A binder for this site on an ArsR family transcriptional regulator from Bacilli faced a mixed chemical problem. A few hydrophobic side chains lay on helices among charged residues, beside a largely polar loop. Covering such a surface means displacing water from polar groups, a cost that new interactions have to repay.

The target had this sequence: MTLEQKNDLQRVKIFNALADEKRINIIRILSQQENCPRCTDIGRSLGISKSNGSYHLKILSDAQLVTIKREGVTKYVSLNTEMFKQYLPGFLATL

The starting binder was a nanobody: EVQLLESGGGEVQPGGSLRLSCAASGFTISKVWMSWYRQAPGKQREWVSTIFRRGLTVYAESVKGRFTISRDNAKNTLYLQMSSLRAEDTAVYYCAKFGSGRYPDNPDDDKDYWGQGTLVTVKP

Structure prediction before any mutation:
């Protein structure tokens, strides 16, 4: 597989992950917060269930747009800004 | 001591307007996530709107274009401007403070708090 083919596969994952209003709002929140929120805080702030929030966060994580870290029993979410710089330069500034 | 005190509820005709207020004390409103929720009789509490620390606002689909969340940082007060009110907007409205819990000794980020609610009734 060529580098160009690998990049296009990653682009497809990214566009599929961003083709949802709730996932756009998750990215918007993460791009504008000073601290990494808990996964449950994201769901409550957007009025979505815990299971639906986990579903959306998994899609974003599989596309490498966010990182989910466990600290004890708590999961925190952070934005993968390098992925946005590489594949979608300037996109975060539009949010 | 964190306190959230809602006010501004009342009876209104369909198509009318109301502004709800939530006076906050014990923390700085601009440093936390603030939300409005509502609960109609016999229904689960429903998210309405959130304002984030840097001023981003988001709304439930059912209220987009009709409701505006805002805050006055000098008064430490959250607002919900409601217009074009409908019968389905009848509910007790609650303000909520969200904290991440990562810094539990900081009242701006320790935990979630809820107000007591203010009743909005839209008459048929």
């Amino acid at each position: 597989m060529t580098l160009e083919q690998k990049n296009d596969l990653q682009r497809v994952k990214i566009f599929n992950a961003l083709a949802d209003e709730k996932r756009i709002n998750i990215i918007r929140i993460l791009s504008q917060q000073e601290n990494c929120p808990r996964c449950t805080d994201i769901g409550r702030s957007l009025g979505i269930s815990k299971s639906n929030g986990s579903y959306h966060l998994k899609i974003l994580s599989d596309a490498q747009l966010v990182t989910i870290k466990r600290e004890g029993v708590t999961k925190y979410v952070s934005l993968n800004t390098e992925m946005f710089k590489q594949y979608l330069p300037g996109f975060l500034a539009t949010l | 001591e964190v306190q959230l005190l809602e006010s501004g509820g009342g009876e209104v005709q369909p198509g009318g307007s109301l502004r709800l207020s939530c006076a906050a004390s014990g923390f700085t409103i601009s440093k936390v996530w603030m939300s409005w929720y509502r609960q109609a009789p016999g229904k689960q509490r429903e998210w309405v709107s959130t304002i984030f620390r840097r001023g981003l606002t988001v709304y439930a689909e059912s209220v987009k274009g009709r409701f505006t969340i805002s805050r006055d940082n000098a008064k430490n007060t959250l607002y919900l401007q409601m217009s074009s009110l409908r019968a389905e907007d009848t509910a007790v409205y609650y303000c909520a403070k969200f904290g991440s819990g990562r810094y539990p000794d900081n009242p701006d980020d320790d935990k979630d708090y809820w107000g007591q609610g203010t009743l909005v009734t839209v008459k048929p």

Residues are numbered sequentially along each chain, without an antibody numbering scheme. All structures and effects on binding were computed, and none was tested experimentally. Each variant carried one edit to the incumbent, the best design up to that point.

Editing Trp33 to Ser in the binder's CDR1 gave a predicted regression from the incumbent. The indole had rested against the target's Ile29, Gln33, Pro37, Asp41 and Ser45 and hydrogen-bonded to Gln33. The serine variant could not be placed reliably, probably because so small a side chain could not span that surface.

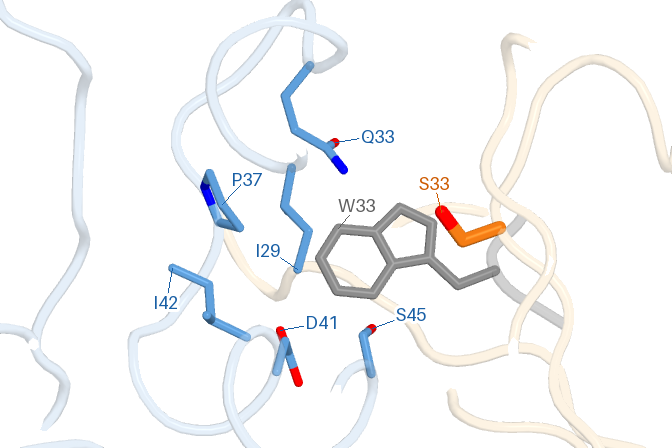
Trp33 to Ser, with the old side chain in gray, the new in orange, and target Ile29, Gln33, Pro37, Asp41, Ile42 and Ser45 in blue. The close-ups each come from a single predicted structure, whose polar contacts are dashed; the text counts only contacts that most of the models share.

For predicted binding, Arg102 to Pro in CDR3 was beneficial, and this variant became the incumbent. Arginine had formed a salt bridge with target Glu71 and leaned on Tyr76, whereas proline only grazed Gln33, Asn35 and Cys36. The binder also lost Lys64's salt bridge to target Glu21 and the backbone hydrogen bonds from Gly99 and Ser100 to target Arg38. These contacts did not explain the gain; proline's restricted backbone may have favored a useful loop shape.

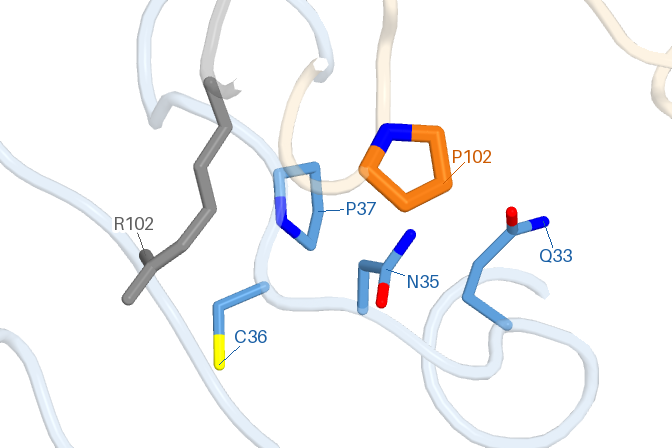
Arg102 to Pro, with the old binder laid onto the new pose, near target Gln33, Asn35, Cys36 and Pro37.

When Pro102 to Ile was introduced, the computed verdict was severe impairment. Proline's light touch on the target loop gave way to an uncertain binding arrangement, suggesting that hydrophobic bulk could not replace the ring's constraint.

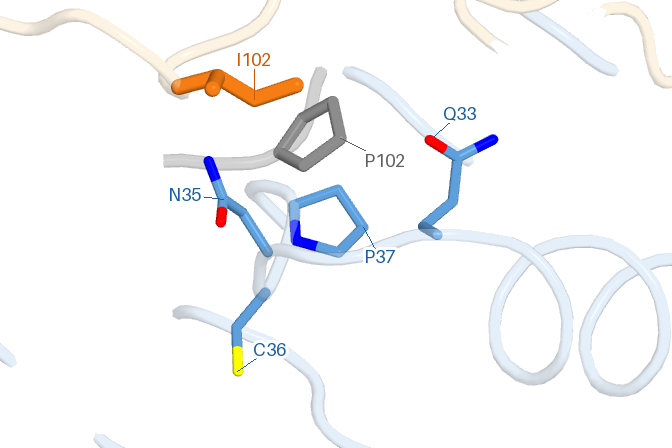
Pro102 to Ile, beside target Gln33, Asn35, Cys36 and Pro37.

Pro102 to Leu was modelled as a large step back from the incumbent. Leucine branches farther from the backbone than isoleucine, yet it too left the binder without a dependable placement, so the branch point was unlikely to be the trouble.

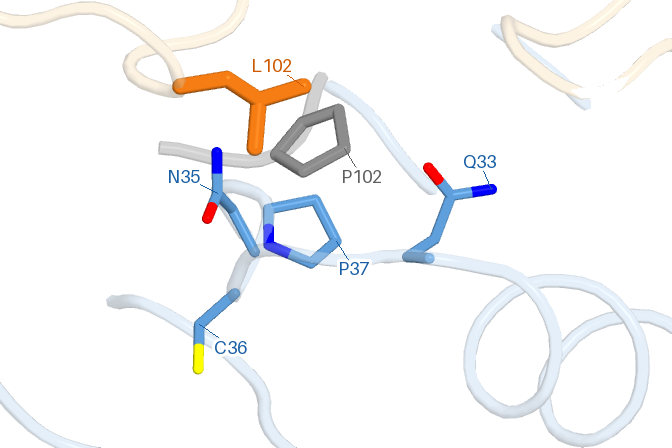
Pro102 to Leu, beside target Gln33, Asn35, Cys36 and Pro37.

As far as predicted binding went, Asp112 to Tyr in CDR3 was detrimental. Aspartate had formed a salt bridge with target Arg44. Tyrosine lay against that arginine and hydrogen-bonded to both it and target Asp41, but these neutral contacts apparently did not repay the lost charge pair.

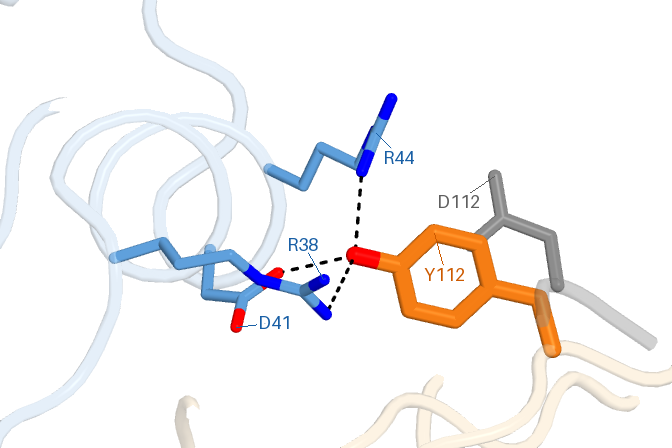
Asp112 to Tyr, with target Arg38, Asp41 and Arg44.

With Pro102 edited to Tyr, the prediction was for greatly impaired binding. Where proline had skimmed the target loop, tyrosine yielded no trustworthy arrangement. An aromatic ring thus did not rescue the position, again pointing toward backbone shape.

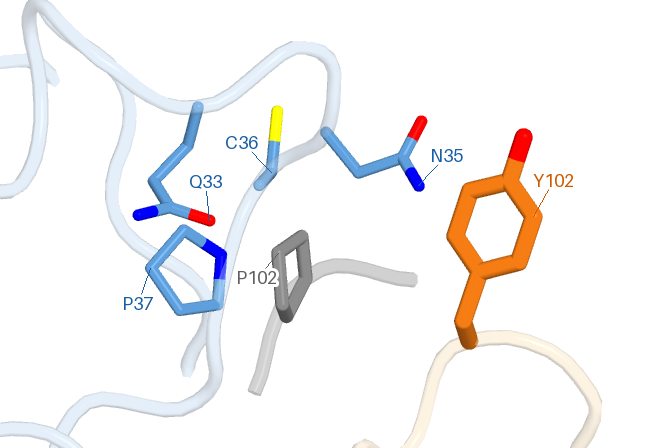
Pro102 to Tyr, laid onto the earlier design's pose, with target Gln33, Asn35, Cys36 and Pro37.

Arg54 to Asn in CDR2 fell behind the incumbent in predicted binding. Arginine had lain along target Gln32, hydrogen-bonded to its backbone and paired with target Glu34. Asparagine still touched and hydrogen-bonded to Gln32, leaving the missing salt bridge as a likely cost. Binder Glu61 also came close to the like-charged target Glu21.

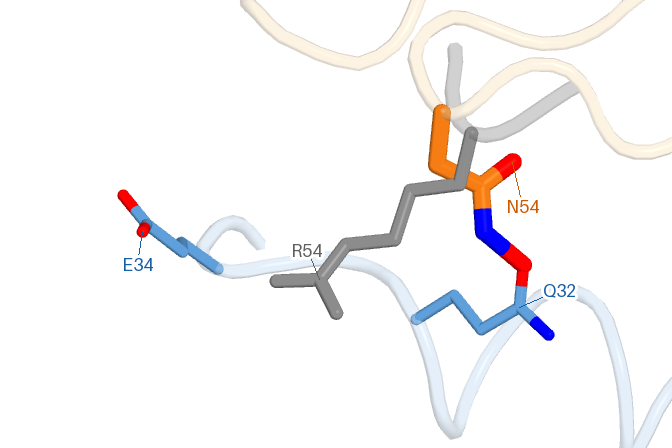
Arg54 to Asn, with target Gln32 and Glu34.

In terms of modelled binding, Leu56 to Phe in CDR2 was beneficial, and it was carried forward. Leucine had touched only target Arg28, while phenylalanine also reached Asn25 and Ile29. The broad ring plausibly covered more of this helix face. Elsewhere, binder Asp110 gained a salt bridge with target Arg38.

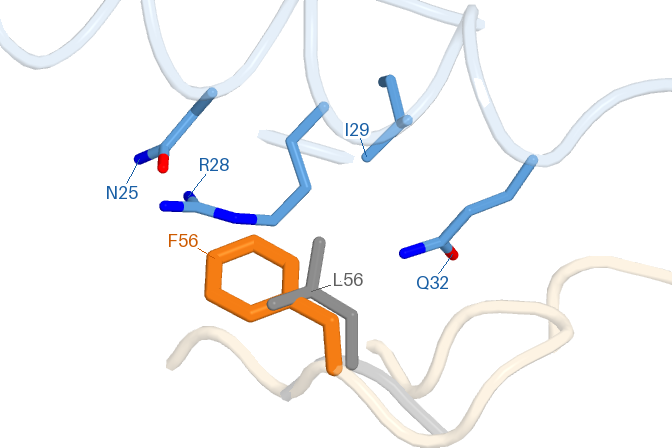
Leu56 to Phe, with target Asn25, Arg28, Ile29 and Gln32.

Introducing Phe98 to Glu in CDR3 brought a large predicted impairment. Phenylalanine had pressed against target Arg44. Although glutamate could in principle pair with arginine, no reliable complex emerged. The position may have needed nonpolar contact, with a carboxylate too costly to strip of water.

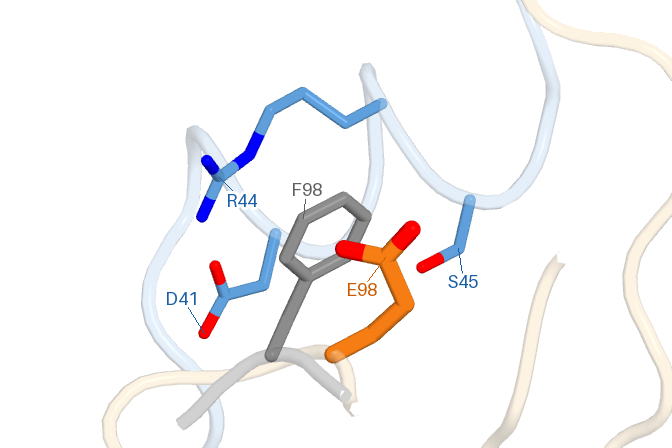
Phe98 to Glu, laid onto the earlier design's pose, with target Asp41, Arg44 and Ser45.

Phe52 to Leu in CDR2 was computed to be about level with the incumbent, which stayed. Phenylalanine had contacted target Ile29, Ser45 and Leu46, whereas leucine contacted Arg28 and Ile29. Binder Trp33 and Trp47 gained hydrogen bonds to target Ser45, and binder Arg53 to the backbone of target Gln32. These perhaps offset the packing lost by the binder's Trp33 and Phe56.

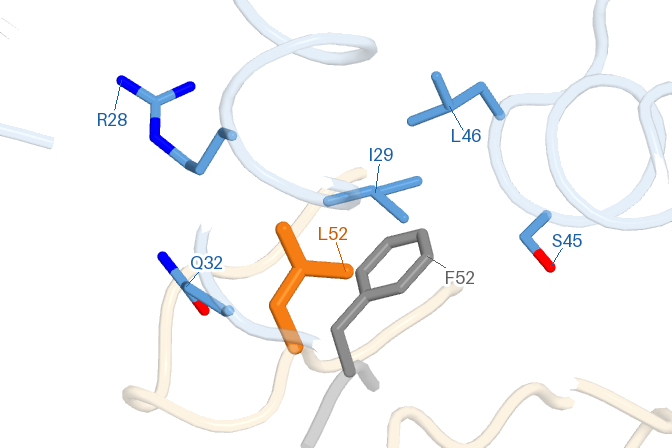
Phe52 to Leu, with target Arg28, Ile29, Gln32, Ser45 and Leu46.

For expected binding, Phe52 to Val was strongly detrimental. The variant had no convincing placement, and valine was probably too short to reach across from target Ile29 toward Ser45 and Leu46 as the ring had.

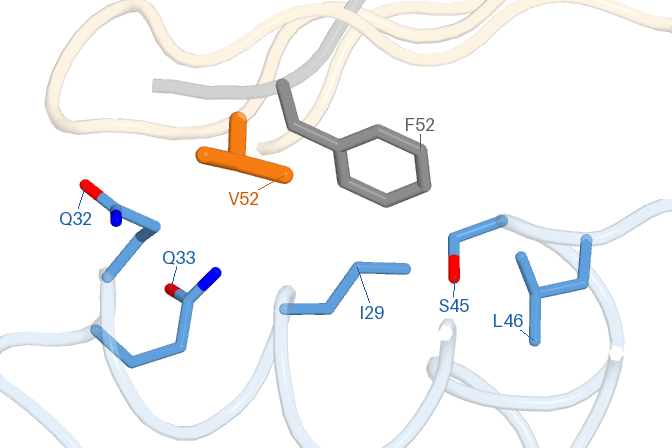
Phe52 to Val, with target Ile29, Gln32, Gln33, Ser45 and Leu46.

When Phe98 was edited to Leu, the predicted verdict was improvement, making this the incumbent. Both side chains sat against target Arg44. The backbone of binder Gly101 gained a hydrogen bond to target Asn35, although binder Asp112 lost a salt bridge to target Arg38 and binder Asp110 approached the like-charged target Asp41. The contacts were inconclusive, but a smaller nonpolar residue may have let CDR3 settle better.

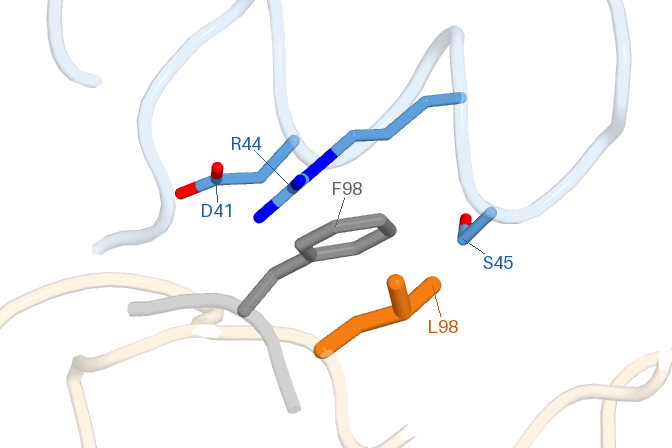
Phe98 to Leu, with target Asp41, Arg44 and Ser45.

Asp109 to Ser in CDR3 produced essentially no predicted change from the incumbent and was not kept. Neither residue contacted the target consistently, which probably explained the tolerance. Nearby adjustments, including binder Tyr103 meeting target Glu34, brought no evident net benefit.

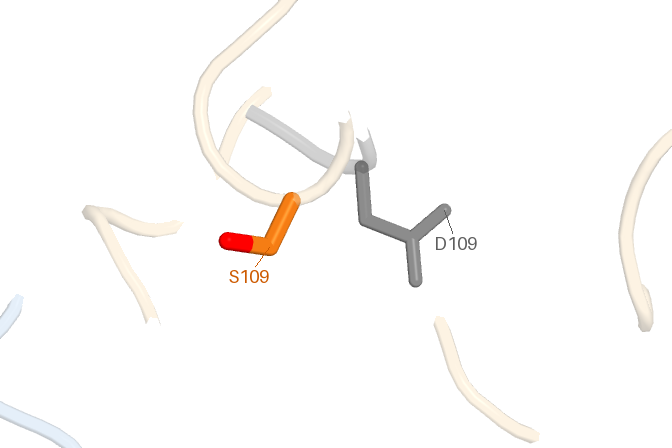
Asp109 to Ser, with no target residue close enough to be drawn.

Where computed binding was concerned, Ser100 to Asp in CDR3 was detrimental. Serine's backbone had hydrogen-bonded to target Asn35; aspartate instead lay against target Asp41 and Arg44 and formed a salt bridge with the latter. Binder Gly101 lost its bond to Asn35 too, and binder Trp33 lost contact with target Pro37 and Asp41. The new charge pair seemed worth less than what it displaced.

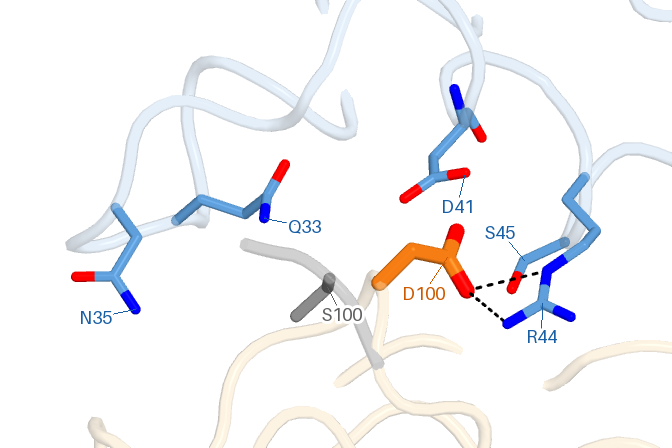
Ser100 to Asp, with target Gln33, Asn35, Asp41, Arg44 and Ser45.

Once Asp112 to Gln was introduced, modelled binding was severely impaired. The salt bridge to target Arg44 dwindled to a glancing contact, and binder Glu61 neared target Glu21. As with tyrosine, removing the charge appeared costly, and glutamine offered little contact in exchange.

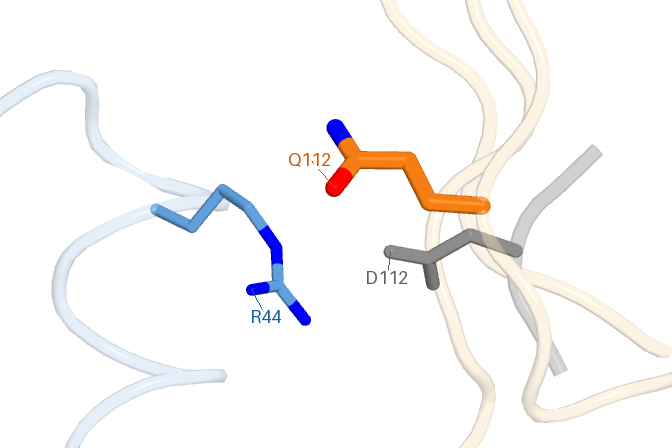
Asp112 to Gln, with target Arg44.

Phe56 to Arg marked a large predicted regression from the incumbent. Both side chains rested on target Arg28, but the edit set one positive charge beside another, making repulsion a likely cause. The hydrogen bond from binder Gly101 to target Asn35 also disappeared.

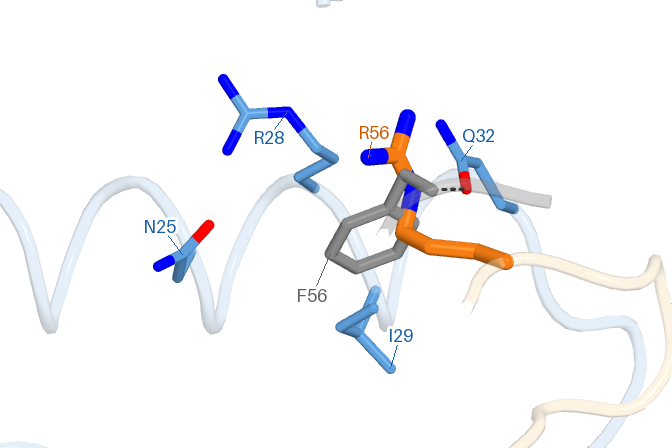
Phe56 to Arg, with target Asn25, Arg28, Ile29 and Gln32.

For predicted binding, Phe52 to Met was highly detrimental. Contact moved from target Ile29 and Ser45 to Arg28 and Ile29. The tolerated leucine had touched the same residues in an earlier incumbent, so these contacts did not explain the difference. Methionine's greater flexibility may have contributed.

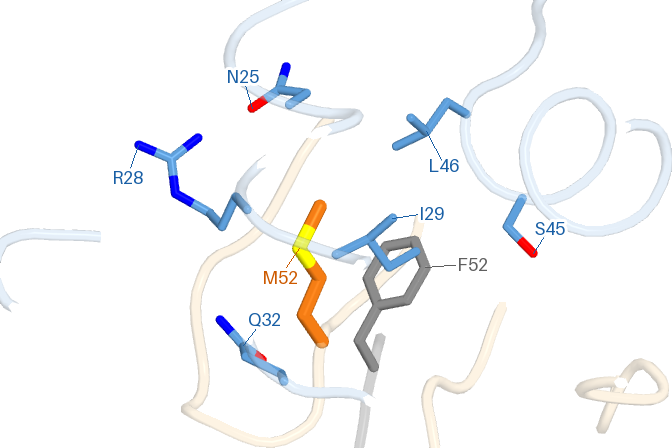
Phe52 to Met, with target Asn25, Arg28, Ile29, Gln32, Ser45 and Leu46.

The best design overall combined Arg102 to Pro, Leu56 to Phe and Phe98 to Leu. It ranked far above the start in predicted binding, and its interface was modelled with confidence.

Its sequence was: EVQLLESGGGEVQPGGSLRLSCAASGFTISKVWMSWYRQAPGKQREWVSTIFRRGFTVYAESVKGRFTISRDNAKNTLYLQMSSLRAEDTAVYYCAKLGSGPYPDNPDDDKDYWGQGTLVTVKP

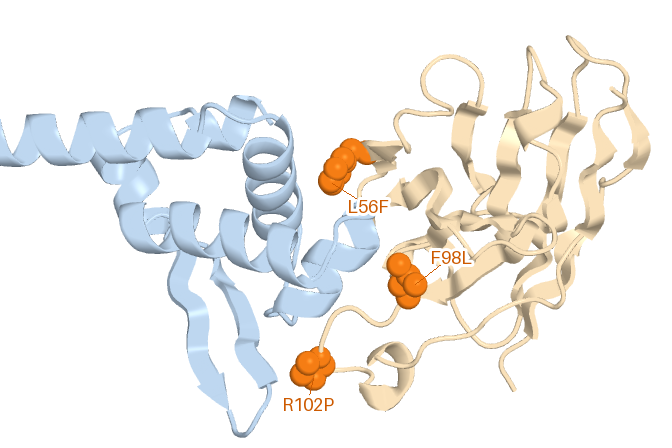
The whole final complex, with the target in pale blue, the binder in pale orange and side chains that differ from the start as orange spheres.

The predictions favored a binder that covered the target's helices with substantial nonpolar side chains. Binder Trp33 spanned the surface from target Ile29 to Ser45, with Phe or Leu at binder position 52 also covering Ile29. Binder Phe56 lay against target Arg28, and binder Leu98 against target Arg44. Around this core, the models preferred complementary charges, especially binder Asp112 facing target Arg44, along with Arg at binder position 54 near target Gln32 and Glu34. In CDR3 they favored Pro102, in a stretch whose backbone hydrogen-bonded to target Asn35, while position 109 accepted either Asp or Ser.

The choices to avoid in the binder, by these predictions, were small side chains at 33 and 52, methionine at 52, positive charge at 56, acids at 98 or 100, neutral replacements at 112, and bulky aliphatic or aromatic residues in place of Pro102.